# Fitting a minibinder to the helical face of an ADF-H domain

The surface this binder covers is a mostly helical patch, bordered by loops and a strand, on an ADF-H domain-containing protein from Sar. The binder is a helical miniprotein of 76 residues. Every structure and binding outcome here is a computed prediction, with no measured affinity behind it.

Target sequence: MLGVQTVDDCVTTYNNMKLKHNHRYIIYSIKDNKTIEIEKQADKSKTYDDFLKELPEEEPRYAVVDVPYDTDDGRPQSKLVFFFWAPDTAKVKPKMVYASSKDILKKKLEGLAKEIQANDVSELAYDNVVTELKRK

Starting binder: SEEEEEIRRMRRELRRLAREFRRETHDEEIREALASERFMEYVFNNPELLWILKNFLKQRDVRMIRLVVRYVEAQL

Each variant is made from the best design so far and compared with it. Residues belong to the binder unless marked as the target's. The starting design cannot be placed reliably on the target, so its contacts are unknown.

## Binder helices 1 and 4

The first variant changes Glu6 to Lys in helix 1, and Glu48 to Ala and Ile52 to Ala in helix 4. Predicted affinity following these changes turns out lower, so the starting design stays. The placement is still uncertain, leaving no contacts to explain the loss or pin it on one change.

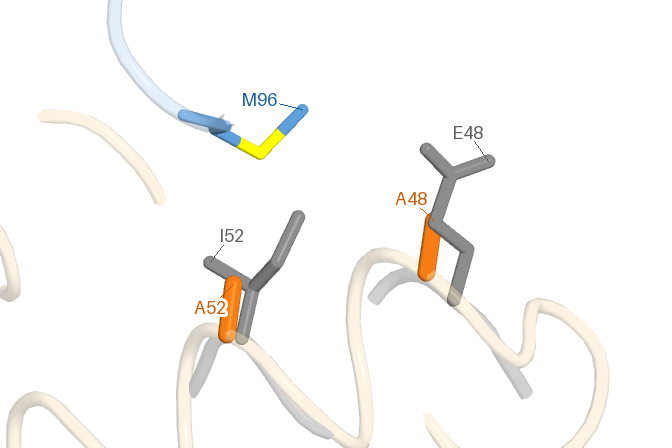
Glu48 to Ala and Ile52 to Ala near target Met96, with the old binder laid onto the new pose, old side chains in gray, new ones in orange and target residues in blue. In every panel, a dashed line is a polar contact in that particular model; the description keeps to bonds found in a majority of the models.

Next is Glu3 to Lys, a charge reversal at a helix 1 position with no known partner. In silico, this variant's affinity is on par with the starting design's, and Glu3 stays. The binder still has no dependable position on the target.

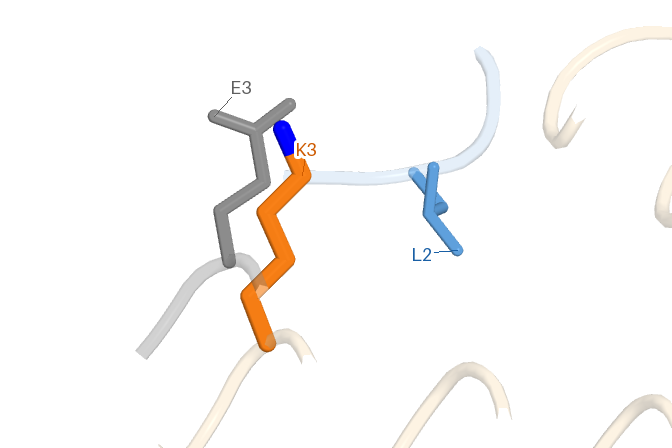
Glu3 to Lys, shown with target Leu2.

## Helix 5 and the surrounding positions

Tyr71 to Ser replaces a large aromatic in helix 5, its contacts also unknown, with a small hydroxyl side chain. The result is predicted to bind more tightly and becomes the best design so far. A credible pose appears, with Ser71 resting against target Val92 and hydrogen bonding to target Lys95. That bond may help settle this particular arrangement, though it does not show that the position must be small or polar.

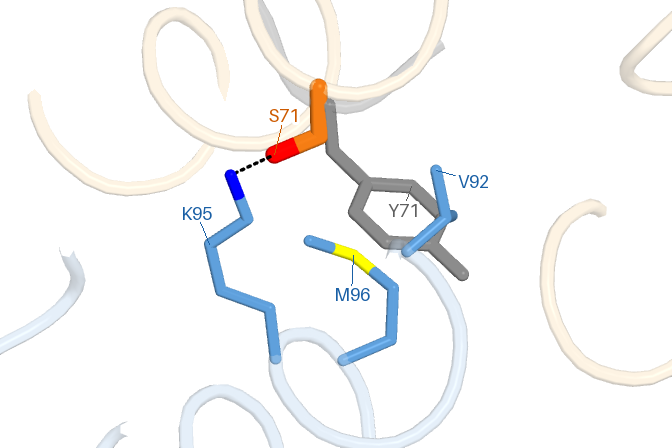
Tyr71 to Ser with target Val92, Lys95 and Met96, the old binder laid onto the new pose.

Ile7 to Val shortens a helix 1 residue that has no consistent partner on the target. Computed affinity turns out essentially unchanged, and Ile7 is kept. Val7 finds no partner either, and the loss of a contact elsewhere, between Met64 and target Lys102, has no evident cost.

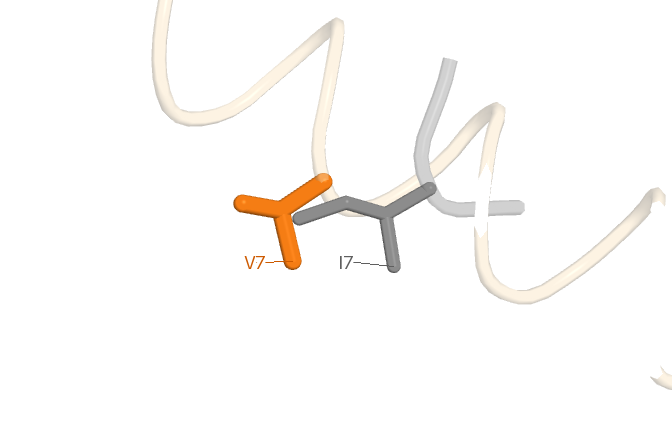
Ile7 to Val, with no target residue close enough to be drawn.

Leu67 to Met alters a helix 5 residue nestled among target Phe84, Ala86, Lys95 and Met96. In silico, affinity declines relative to the best design so far, and the change is dropped. The pose becomes unreliable. Both side chains are hydrophobic, so branched leucine may simply fit this arrangement better than flexible methionine.

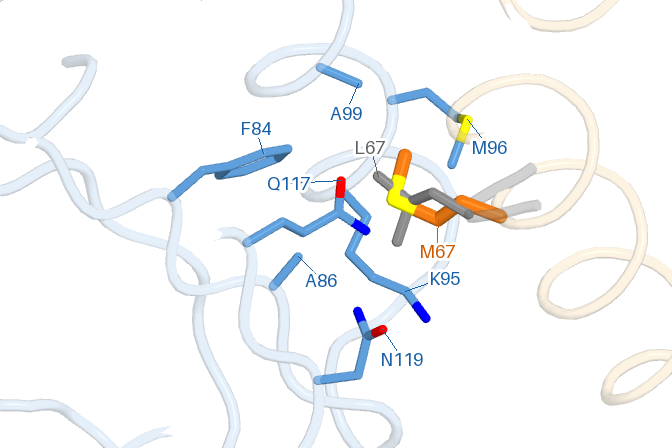
Leu67 to Met among target Phe84, Ala86, Lys95, Met96, Ala99, Gln117 and Asn119.

## Opposite target Ala99, and nearby on the binder

Phe56 to His changes the helix 4 residue that lies against target Ala99. The resulting binder is predicted to be far looser, so Phe56 stays. No trustworthy pose survives. An alanine methyl group offers nothing to histidine's ring nitrogens, so burying polar atoms here is probably costly.

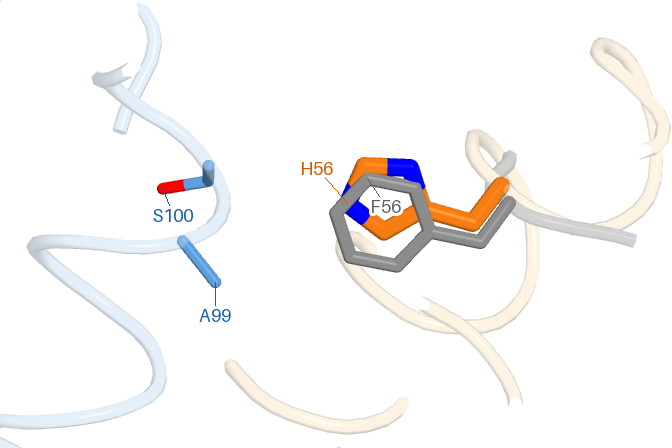
Phe56 to His beside target Ala99 and Ser100.

Glu41 to Arg reverses a charge in helix 3, where the glutamate makes no lasting contact with the target. Predicted affinity turns out about the same, and the change is not adopted. Arg41 also stays clear of the target, which probably explains the indifference.

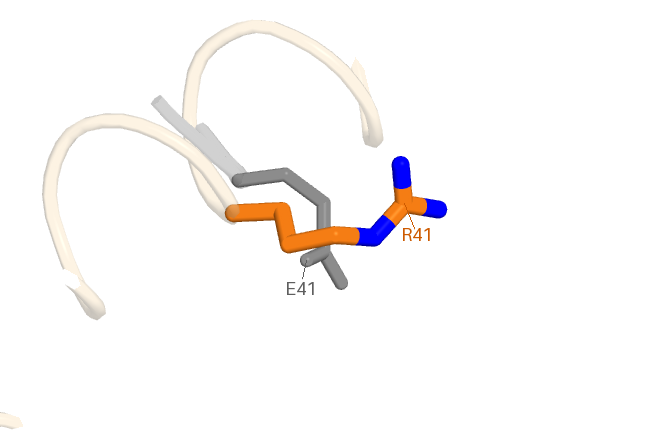
Glu41 to Arg, with no target residue near enough to show.

The next variant combines Phe56 to Tyr, Arg63 to Tyr and Ser71 to Asp. Phe56 sits on target Ala99, Arg63 grazes target Gln117, and Ser71 meets target Val92 and Lys95. In silico, affinity falls far below that of the best design so far, and none of the changes is kept. The binder can no longer be placed with confidence. A hydroxyl at position 56 or a charge beside target Val92 could be responsible, but the three effects cannot be separated.

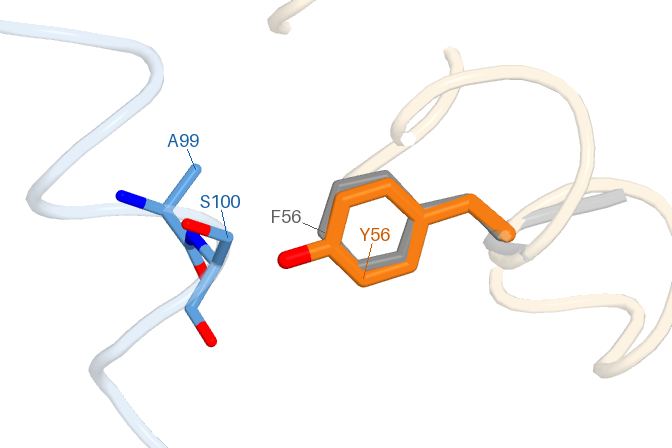
Phe56 to Tyr near target Ala99 and Ser100, the variant laid onto the earlier design's pose.

## Helices 4 and 5 along the target's helix

Glu48 to Trp replaces a helix 4 residue that only brushes target Met1. This variant is modelled as a far looser binder and is discarded. Its pose is unresolved, and so faint an original contact does not explain the size of the loss. Tryptophan's bulk or the missing negative charge might be the cause.

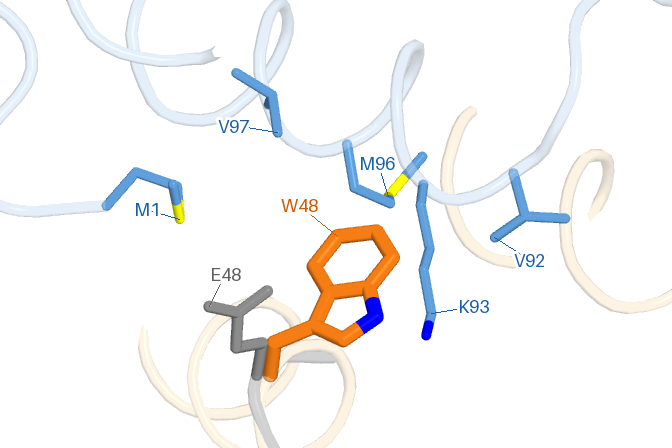
Glu48 to Trp with target Met1, Val92, Lys93, Met96 and Val97, the variant laid onto the earlier design's pose.

Now Phe56 to Leu, Leu67 to Met and Ser71 to Tyr come together. Beforehand, Phe56 contacts target Ala99, Leu67 contacts target Phe84, Ala86, Lys95 and Met96, and Ser71 contacts target Val92 and Lys95. Predicted affinity turns out far higher, and all three changes are carried forward.

The binder shifts. Leu56 covers target Ala99 and Ser100, Met67 lies across target Val92, Lys95 and Met96, and Tyr71 leans on target Val92 and Met96. Met10 and Pro47 now reach target Leu2, and Trp51 reaches target Gly3. Meanwhile Leu49, Met64 and Gln75 give up their packing against target Met96, Lys102 and Val92, respectively.

Met67 was unfavorable alone, and replacing Tyr71 helped earlier, so their value evidently depends on their neighbors. The trio probably suits the shifted pose as a set, and no single change can take the credit.

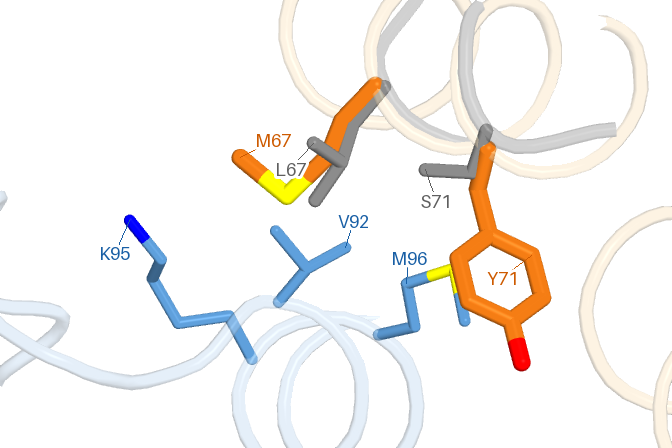
Leu67 to Met and Ser71 to Tyr with target Val92, Lys95 and Met96, the old binder laid onto the new pose.

Glu6 to Asp, Glu48 to Tyr and Leu49 to Tyr follow. In the current pose, Glu6 rests on target Leu2, Glu48 packs and forms a salt bridge with target Lys93, and Leu49 skims target Met96. In silico, this variant's affinity declines, so it is set aside.

Asp6 loses hold of the target, Tyr48 only grazes target Val97, and Tyr49 lightly meets target Lys93 and Met96. Gln59 also loses its hydrogen bond to the backbone of target Ser100. New contacts from Trp51, Arg63 and Tyr71 do not compensate. The lost salt bridge is a plausible contributor, though it is not tested alone.

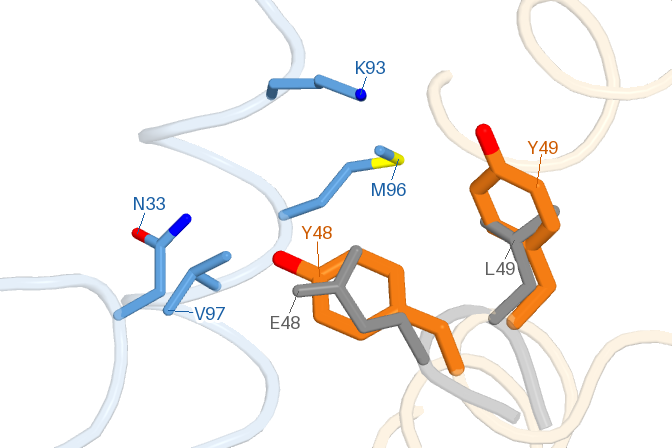
Glu48 to Tyr and Leu49 to Tyr with target Asn33, Lys93, Met96 and Val97.

Met10 to Ile, Ile52 to Leu and Met67 to Val are all hydrophobic swaps. Met10 touches target Leu2, Ile52 touches target Met96 and Ser100, and Met67 spans target Val92, Lys95 and Met96. The resulting binder is predicted to be much looser and is not kept. With no reliable pose, the culprit is unclear, but shape and reach seem to matter as well as hydrophobicity. Valine, for instance, may be too short to stand in for Met67.

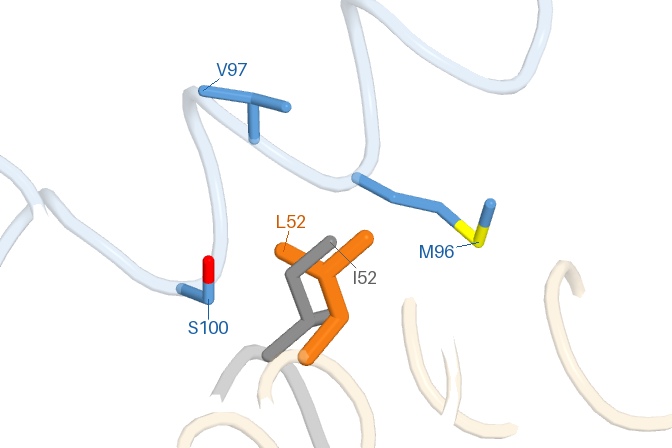
Ile52 to Leu beside target Met96, Val97 and Ser100.

## Around target Leu2, Ser100 and Asp103

The next variant makes Glu3 to Tyr, Glu41 to Arg and Met64 to Ala. Glu3 only brushes target Leu2, Glu41 is away from the interface, and Met64 presses on target Ala99. Computed affinity turns out higher, making this the best design so far.

Tyr3 now lies against target Leu2, as does Trp51, while Ala64 retains just a light touch on target Ala99. Gln59 trades its hydrogen bond to the backbone of target Ser100 for one to the backbone of target Asp103. An aromatic ring should suit leucine better than a carboxylate does, and the smaller Ala64 may let the helices settle. Their shares are unknown. Arg41, which has no target partner and was neutral alone earlier, is probably a passenger.

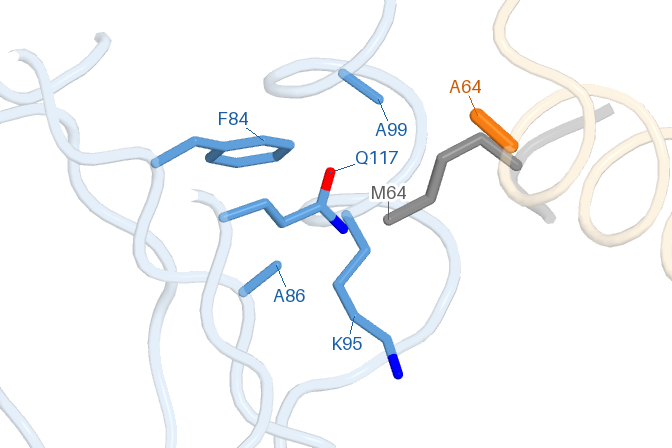
Met64 to Ala with target Phe84, Ala86, Lys95, Ala99 and Gln117.

Leu49 to Met, Asn55 to Asp and Gln59 to Asn all fall in helix 4. Leu49 skims target Met96, and Asn55 rests on target Ser100. Gln59 lies against target Asp103 and hydrogen bonds to the backbone of target Ala99 and Asp103. In silico, affinity drops sharply, and the changes are rejected. The pose is no longer dependable. Asn59 may be too short to reach the backbone, and Asp55 may be repelled by target Asp103, but neither idea is tested separately.

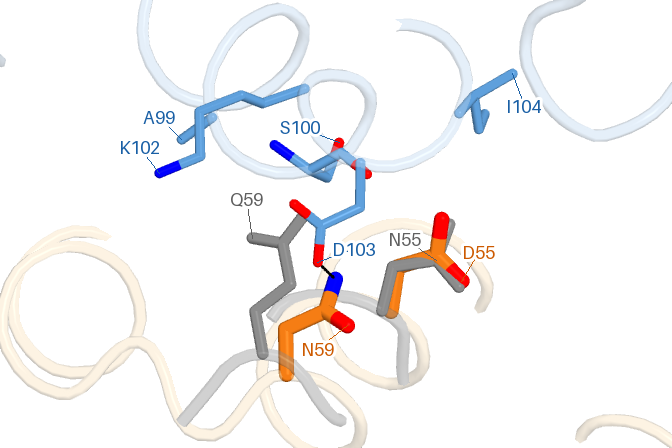
Gln59 to Asn and Asn55 to Asp with target Ala99, Ser100, Lys102, Asp103 and Ile104.

Trp51 to Val shrinks a side chain that spreads over target Leu2, Gly3, Val4, Ser100, Ser101 and Ile104. The result is predicted to bind about as tightly as the best design so far, and Trp51 is retained. Val51 reaches only target Leu2. However, Glu6 gains a contact with that leucine and Asn55 hydrogen bonds to the backbone of target Ser100, which may offset the loss. A broad footprint does not make a residue indispensable.

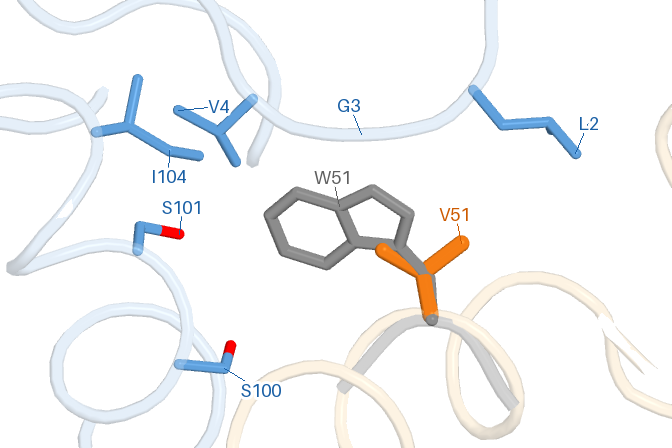
Trp51 to Val with target Leu2, Gly3, Val4, Ser100, Ser101 and Ile104.

Trp51 to Leu, Ile52 to Tyr and Leu56 to Met alter that same broad contact, along with Ile52 on target Met96 and Ser100 and Leu56 on target Ala99 and Ser100. Predicted affinity turns out far lower, and the variant is dropped. It cannot be positioned reliably. Since position 51 tolerates valine, suspicion falls more on the other two changes, particularly a bulky tyrosine crowding the target's helix, though this remains an inference.

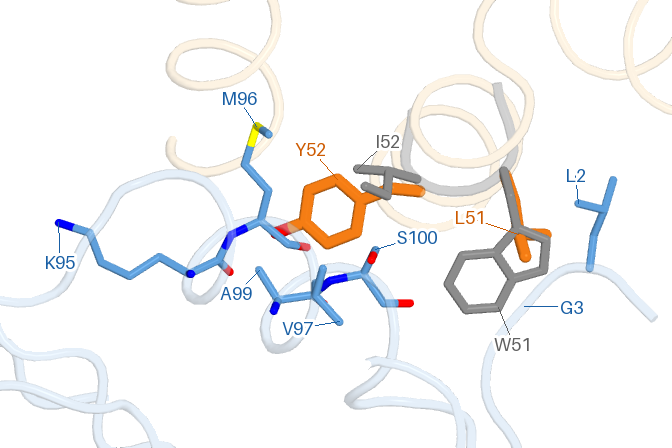
Trp51 to Leu and Ile52 to Tyr with target Leu2, Gly3, Lys95, Met96, Val97, Ala99 and Ser100, the variant laid onto the earlier design's pose.

## What this target wants from a binder

The overall best design carries Glu3 to Tyr, Glu41 to Arg, Phe56 to Leu, Met64 to Ala and Leu67 to Met, with position 71 back at its original tyrosine. It has a confidently modelled interface and is predicted to bind far better than the start.

Final sequence: SEYEEEIRRMRRELRRLAREFRRETHDEEIREALASERFMRYVFNNPELLWILKNLLKQRDVRAIRMVVRYVEAQL

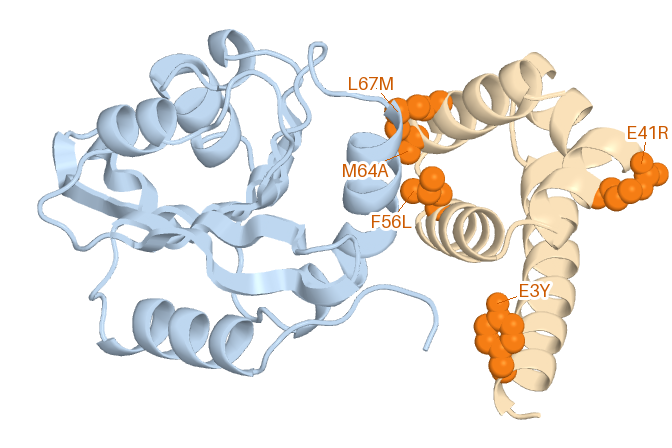
The whole final complex, with the target in pale blue, the binder in pale orange and side chains that differ from the start as orange spheres.

The predictions favor well-fitted, largely nonpolar cover along the target's Val92, Met96, Ala99 and Ser100. Binder helix 4 supplies the aliphatic Ile52 and Leu56, and helix 5 adds the long Met67, the compact Val68 and the aromatic Tyr71. Target Leu2 forms another hydrophobic contact site, surrounded by Tyr3, Ile7, Met10, Pro47 and Trp51, although valine serves about as well at position 51.

Around this core, the predictions favor polar side chains with the right charge and reach. Glu48 pairs with target Lys93, neutral Asn55 sits on target Ser100, Gln59 hydrogen bonds to the backbone of target Ala99 and Asp103, and Arg63 hydrogen bonds to target Asn119. Position 41 accepts either charge.

The clearest things to avoid are histidine at position 56 and tryptophan at position 48, each strongly disfavored on its own. Evidence from combined changes also argues against other replacements of Glu48 or Ile52, shorter side chains at positions 59 and 67, and aspartate at positions 55 and 71. Positions 56, 67 and 71 are best judged together, because the side chain favored at one appears to depend on the others and on the pose.